Mutating a helical minibinder against glutathione-dependent peroxiredoxin

The target, glutathione-dependent peroxiredoxin or a domain of it: MALAAGDTVPDVQLMTPTADGPKPVQSATALGSGTVVLFGVPGAFTPACSDTHLPGFVLRADELKQKGVDTVACTAANDAFVLGAWAEARNVGDSVLMLADGNAEFATAAGLDMDGSKFGLGTRSKRYAAIVKDGVVQWIGVEDVPSSVDVSGVESVLKQL

The starting binder, 91 residues long: HETEAQARRRRQRKIRKLLKFLKMQSERLVRRIRDLIQHIKDFDAQRGRGEASAEDEADFRAGVAAYIEEITQLIKLMALAVEMIQELKAQ

Predicted structure:
């Protein structure tokens, strides 16, 4: 069953890109304290992720924080080296925390995995955004069409706060 | 609390960040327009060779629609950034 309002987020190991290389973090720790806006993307550097989804959250991160969001986090089924390079290329700075789900363990445990093998992508994440408070999902919007940024966009999240 | 000079410097930093955002998004917009043009040119060549099935025509149209939606979203984010710059300059 896909992750829904009222569910506790899965607890798996993710990797954060840092200046000293990738560092492990448990998803339950990264998502388990305060109010976190988590968005998942099919992949770093892909068109909609790079054109609209990530930039939208970067652009409006200060608005989210003014509405009580402690952390804005992005997860994708890419390794931390790829996510780190992507964050740098998009000048993300500290506005969005990158949580690399390179083995798609979080996506799979959350029932938000997507089969990208037809396109040579392997297992990837669906596109979604969620508001998580103290590790419990308050709201989640999952895109029916992976290339669309609608219910999972920053404007939809701002309406829910 | 923040002084007038501190507020002015904060607004200037935000404006610089927004201008960099606009630059990055405009580069993406140009690339996506080029991609759409190339998509059209590629399919026109396929059609000219007699190699375009009804399914290929449908796939082509879906691709065009996807490019247009992406271009629309890029423009929307850029327009918002421009509005934010204008608001900060009016302070």
């Amino acid at each position: 069953m896909a992750l829904a309002a009222g569910d506790t987020v899965p607890d798996v190991q993710l990797m954060t890109p840092t200046a000293d290389g990738p560092k492990p973090v448990q998803s339950a720790t990264a998502l388990g304290s305060g109010t976190v806006v988590l968005f998942g993307v099919p992949g770093a550097f892909t068109p909609a992720c790079s054109d609209t989804h990530l930039p939208g959250f970067v652009l409006r991160a200060d608005e989210l924080k003014q509405k009580g969001v402690d952390t804005v986090a992005c997860t994708a089924a890419n390794d931390a080296f790829v996510l780190g390079a992507w964050a740098e290329a998009r000048n993300v700075g500290d506005s969005v925390l990158m949580l690399a789900d390179g083995n798609a363990e979080f996506a799979t445990a959350a029932g938000l995995d997507m089969d990208g093998s037809k396109f040579g992508l392997g297992t990837r994440s669906k596109r979604y955004a969620a508001i998580v408070k103290d590790g419990v999902v308050q709201w989640i919007g999952v895109e029916d069409v992976p290339s669309s940024v609608d219910v999972s966009g920053v404007e939809s999240v701002l309406k829910q706060l | 609390h923040e002084t007038e000079a501190q507020a002015r410097r904060r607004r200037q930093r935000k404006i610089r960040k927004l201008l960099k955002f606009l630059k990055m998004q405009s580069e993406r917009l140009v690339r996506r327009i080029r991609d759409l043009i190339q998509h059209i040119k590629d399919f026109d060549a396929q059609r000219g060779r007699g190699e375009a099935s009804a399914e290929d025509e449908a796939d082509f149209r879906a691709g065009v629609a996807a490019y247009i939606e992406e271009i629309t979203q890029l423009i929307k984010l850029m327009a918002l950034a421009v509005e934010m710059i204008q608001e900060l300059k009016a302070q």

The site centres on the target's helical residues from P47 to R60, with R90, N91, E155 and the loop from S147 to V149 nearby. The binder presents two helices. On the first, F21 lies against target P55 and L59, while R28 and R32 form salt bridges with target D51. On the second, residues from E70 to M84 run along the target from D51 to R60.

All structures and outcomes here come from computer prediction, and none has been measured. Each candidate is built on and compared with the reference, the best design so far.

1. Does E70I help or hurt? Prediction: It helps. On the second helix, E70 holds a negative charge beside the target's acidic D51. Isoleucine still touches D51 and also reaches target P47 and A48, so the gain plausibly comes from trading repulsion for nonpolar packing. This candidate becomes the reference.

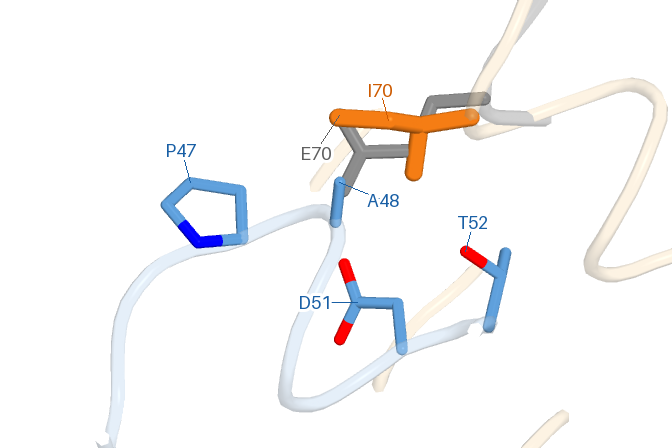
E70I, with the old side chain in gray, the new one in orange, and target P47, A48, D51 and T52 in blue. Only one of the repeated predictions is pictured each time, with dashes for its possible hydrogen bonds; the text goes by what most predictions agree on, which may be fewer bonds.

2. In what direction, if any, would F21N+R28H move binding to the target? Prediction: Steeply downward. N21 leaves the hydrophobic patch of target P55 and L59 and hydrogen-bonds to target N91. H28 replaces the salt bridge to target D51 with hydrogen bonds to D51 and R90, and binder Q25 loses its bond to the D51 backbone. Uncovering the patch may be costly, but the two mutations cannot be separated. Neither is kept.

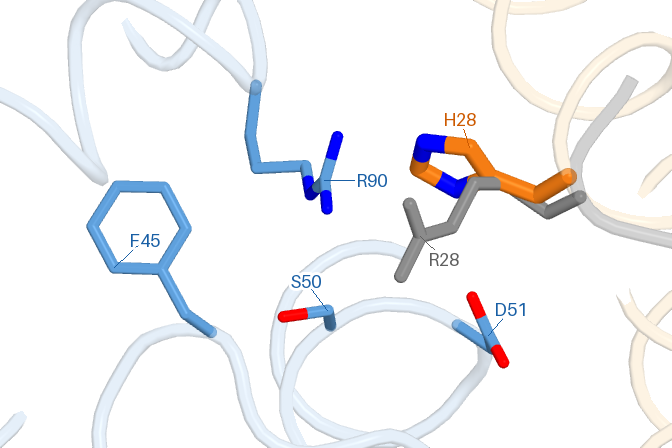
R28H beside target F45, S50, D51 and R90.

3. Is Q25W+D59W likely to strengthen binding? Prediction: No, it probably weakens it. Binder Q25 hydrogen-bonds to target R90 and the D51 backbone. Tryptophan gives up those bonds and settles on target P55 and L59, while binder F21 shifts off that patch, which suggests competition for one surface. Binder W59, on the second helix, only grazes target F119. The reference stands.

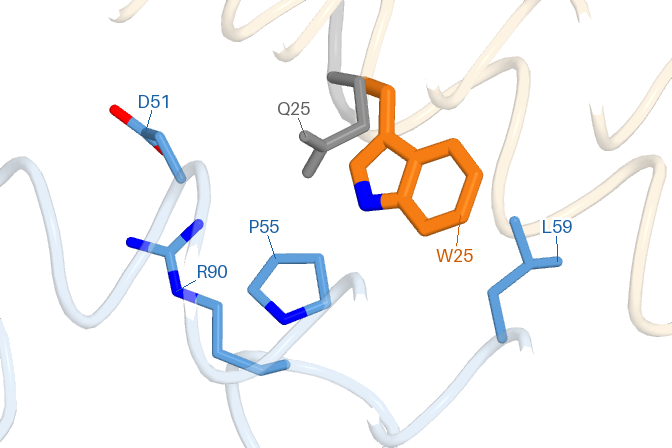
Q25W with target D51, P55, L59 and R90.

4. Does R28G+L80Q help or hurt? Prediction: It helps greatly. Glycine sacrifices the salt bridge to target D51, but also removes a positive charge from beside target R90. Q80 exchanges leucine's contact with target L59 and R60 for a hydrogen bond to target E155, and binder E69 picks up a bond to target S148. Relief of repulsion and the new polar contacts may both contribute. Both mutations enter the reference.

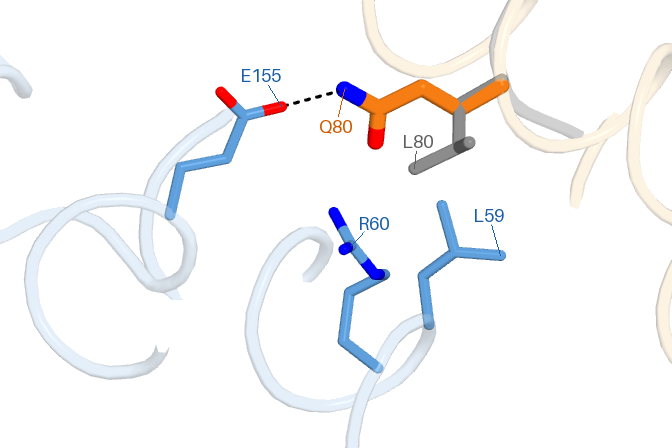
L80Q near target L59, R60 and E155.

5. Which way, if at all, would L74R+Q80M move binding? Prediction: Sharply downward. R74 adds a salt bridge to target D51, which leucine simply rests against. M80 drops the bond to target E155 and leans on target L59 and R60, while binder Q25 slips off target P55. Perhaps a long charged side chain fits poorly at 74, though the contacts hardly explain so large a loss. The pair is discarded.

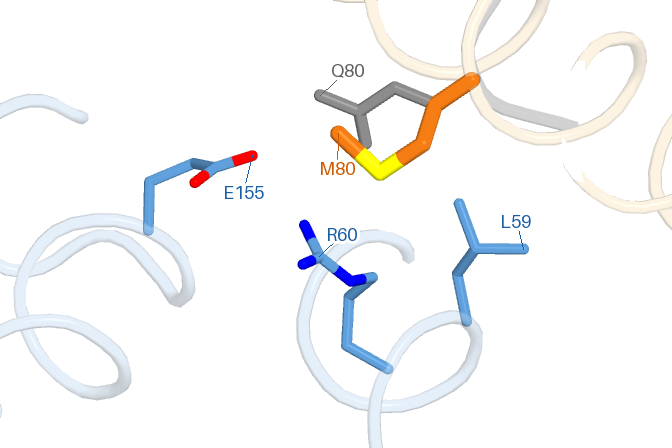
Q80M near target L59, R60 and E155.

6. Is R32N+Q73N likely to strengthen binding? Prediction: Yes, likely. R32 touches target P47 and forms a salt bridge with D51. The shorter N32 hydrogen-bonds to D51, and binder R31 takes over the salt bridge, an arrangement that may satisfy the acid better. Position 73 stays against target T52, while binder I70 loses touch with D51. Neither mutation is tested alone, and both are carried forward.

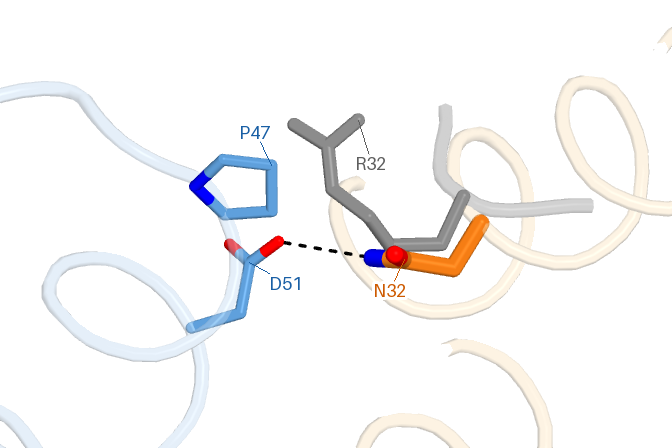
R32N with target P47 and D51.

7. Does K20N+L74F help or hurt? Prediction: It hurts badly. K20 lies along target N91, which asparagine scarcely reaches. F74 still meets target D51, but binder Q25 and N32 lose their hydrogen bonds to that residue, and Q25 also leaves target P55. The bulkier ring may disturb the fit around D51, although K20N could share the blame. The reference is unchanged.

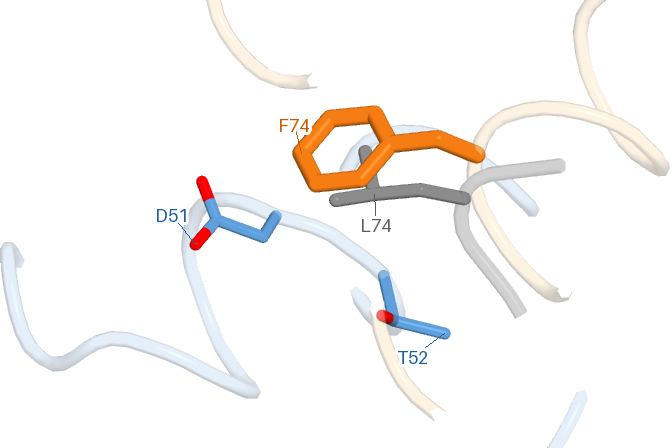
L74F beside target D51 and T52.

8. In what direction, if any, would G48A move binding? Prediction: No direction; it stays about where it is. This position on the first helix makes no lasting contact with the target as either glycine or alanine, so the added methyl group presumably has nothing there to act on. The reference keeps G48.

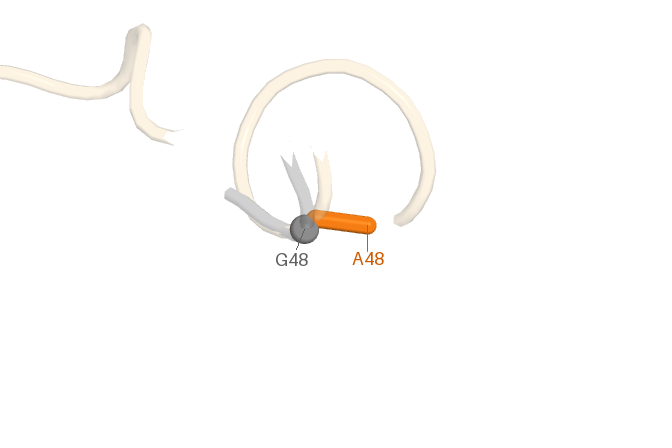
G48A, with no target residue close enough to be drawn.

9. Is M24D+N73W likely to strengthen binding? Prediction: No, it probably weakens it. D24 hydrogen-bonds to target N91 but lacks methionine's packing against R90 and N91. W73 keeps touching target T52 and reaches V149, bonding to its backbone. Binder K76 gains a salt bridge with target E155, while binder L77 comes off T52. The lost packing seems to outweigh these additions, and neither mutation is kept.

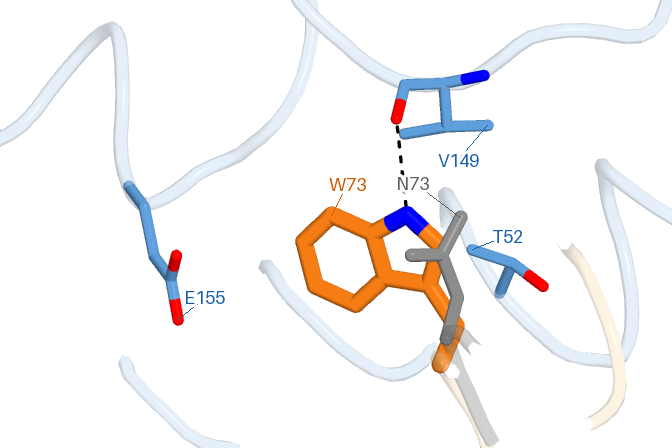
N73W with target T52, V149 and E155.

10. Does A66T+E69N help or hurt? Prediction: Neither. T66 hydrogen-bonds to target S147, which alanine only brushes. N69 retains glutamate's bond to the target V149 backbone and exchanges the bond to S148 for one to D150. Binder K20 loses contact with target N91. Extra bonding to this loop may earn little because water can satisfy the same groups. The reference stays.

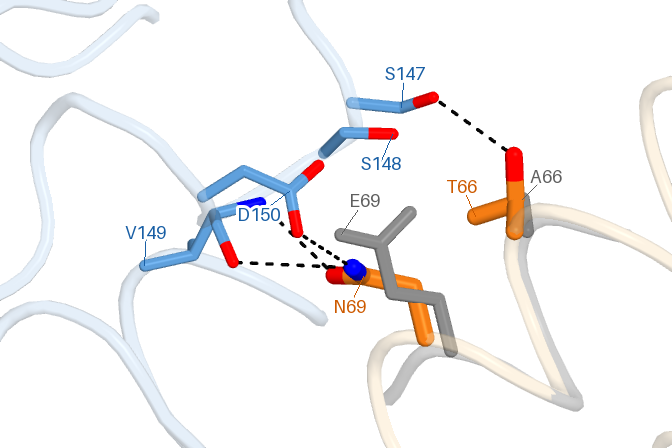
A66T+E69N along target S147, S148, V149 and D150.

11. Which way, if at all, would I70K+A81V move binding? Prediction: Far downward. In the reference, I70 sits against target P47 and A48, and A81 just skims target L59. The candidate cannot be placed reliably on the target, so there are no new contacts to read. A charge on that nonpolar patch is a plausible cause, as is extra bulk at 81. Both are dropped.

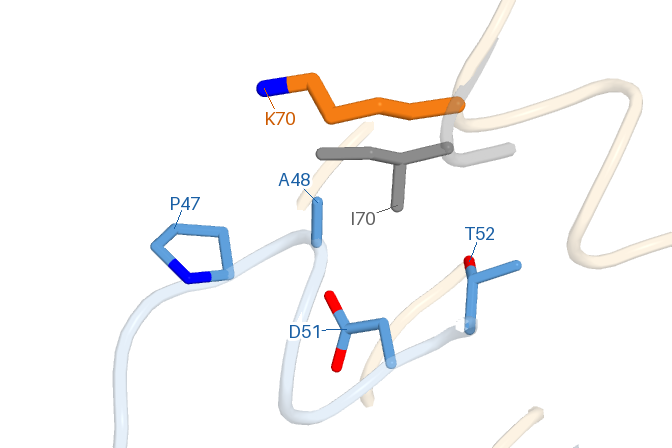
I70K with target P47, A48, D51 and T52.

12. Is L77Q likely to strengthen binding? Prediction: No, it is probably neutral. Leucine covers target T52, P55 and G56, whereas glutamine hydrogen-bonds to the T52 backbone. Binder L74 gains contact with T52, and binder Q80 loses a bond it makes in the reference to target R60. Gains and losses appear to cancel, and L77 remains.

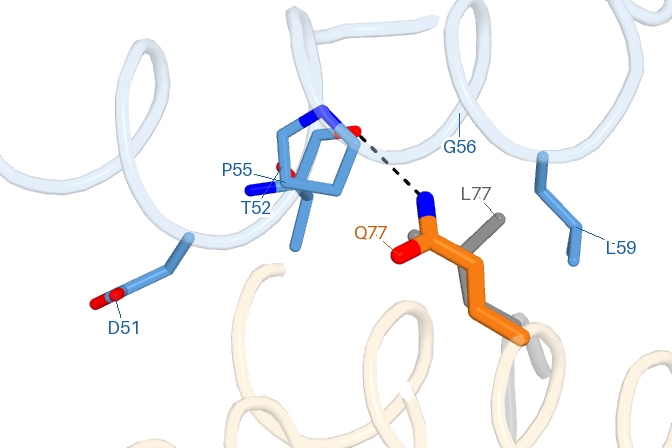
L77Q facing target D51, T52, P55, G56 and L59.

13. Does E69N+Q80I help or hurt? Prediction: Neither. N69 keeps the hydrogen bonds to target S148 and the V149 backbone and adds one to D150. I80 trades bonds to target R60 and E155 for packing against L59 and R60. Binder L77 also reaches L59, while binder K20 and M24 leave target N91. Unless the mutations offset each other, the polar contacts of Q80 look dispensable. The reference holds.

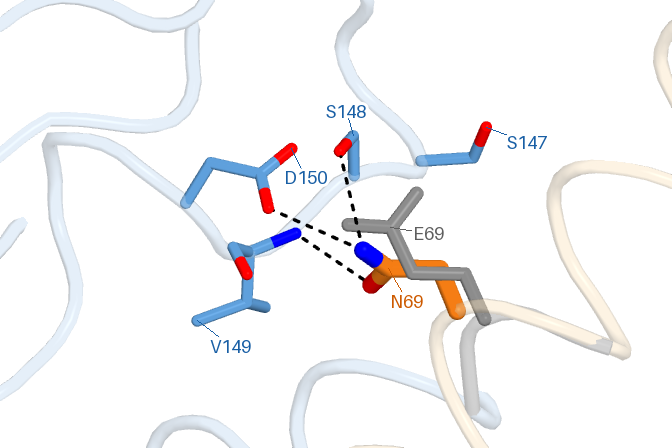
E69N along target S147, S148, V149 and D150.

14. In what direction, if any, would E69T+I70V move binding? Prediction: Downward. T69 loses the hydrogen bonds to target S148 and V149 and makes only glancing contact with S147. V70 still touches target A48 but no longer P47. Both side chains may be too short, and either could account for the decline. Neither is adopted.

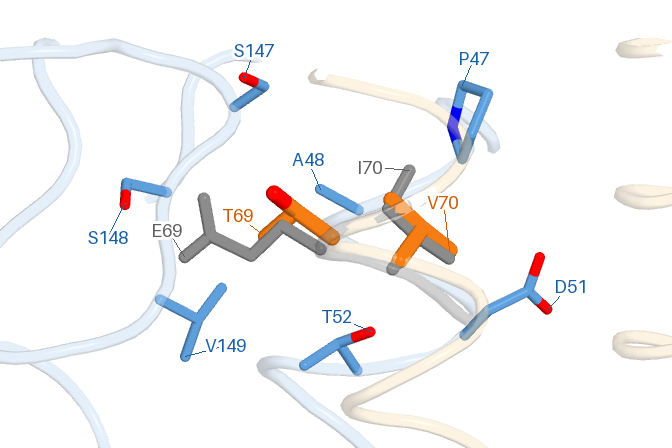
E69T+I70V with target P47, A48, D51, T52, S147, S148 and V149.

15. Is K20L+A81Q likely to strengthen binding? Prediction: No, it probably weakens it severely. L20 meets target N91 as lysine does, and Q81 rests on target L59, which alanine hardly reaches. The first helix appears to shift: binder K17 and L18 move onto L59, K17 bonds to target S95, binder M24 leaves N91, and binder Q25 loses its hold on target P55 and the D51 backbone. Crowding at 81 would also fit candidate 11, but it is never tested alone. The reference stands.

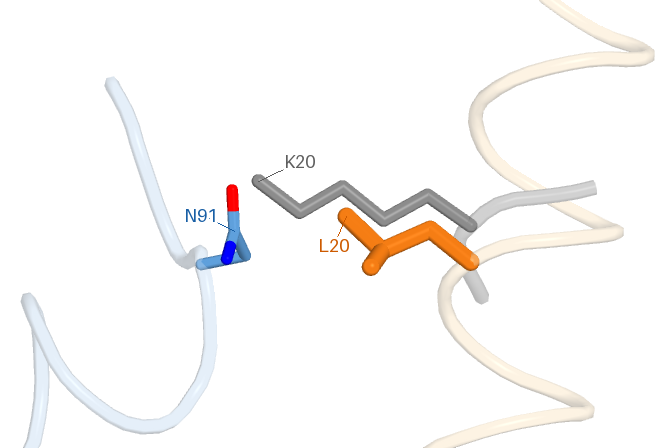
K20L beside target N91.

The best design overall is candidate 6, which carries R28G+R32N+E70I+Q73N+L80Q. It is predicted to bind far better than the start, and its interface is modelled with confidence.

Its sequence: HETEAQARRRRQRKIRKLLKFLKMQSEGLVRNIRDLIQHIKDFDAQRGRGEASAEDEADFRAGVAAYIEIITNLIKLMAQAVEMIQELKAQ

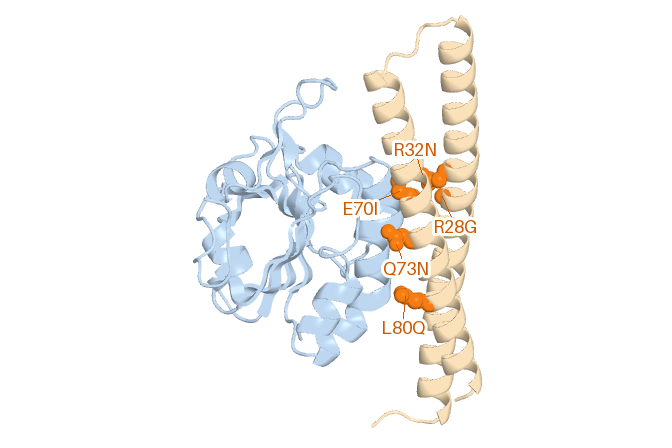
The final complex, with the target in pale blue, the binder in pale orange, and side chains that differ from the start as orange spheres.

What, then, does this target want from a binder? The predictions favor a nonpolar side chain at binder position 70 that spans target P47 and A48, and isoleucine there is the only gain traced to a single mutation. They also favor designs that keep hydrophobic F21 on target P55 and L59, and M24 against target R90 and N91.

Around target D51, the favored arrangement has neutral hydrogen bonders at binder positions 25 and 32, a salt bridge from R31, leucine at 74 and glycine in place of arginine at 28. At binder position 69, either glutamate or asparagine can bond to the target's S148 and V149 loop. Positions 77 and 80 appear to accept either glutamine or a branched hydrophobic residue.

The predictions disfavor designs with a charge at binder position 70, extra bulk at 25, 74 or 81, small polar replacements at 21 or 24, or a substitute for K20, though most of this evidence comes from paired mutations. A new hydrogen bond or salt bridge is no guarantee of better predicted binding, particularly when existing packing is lost with it.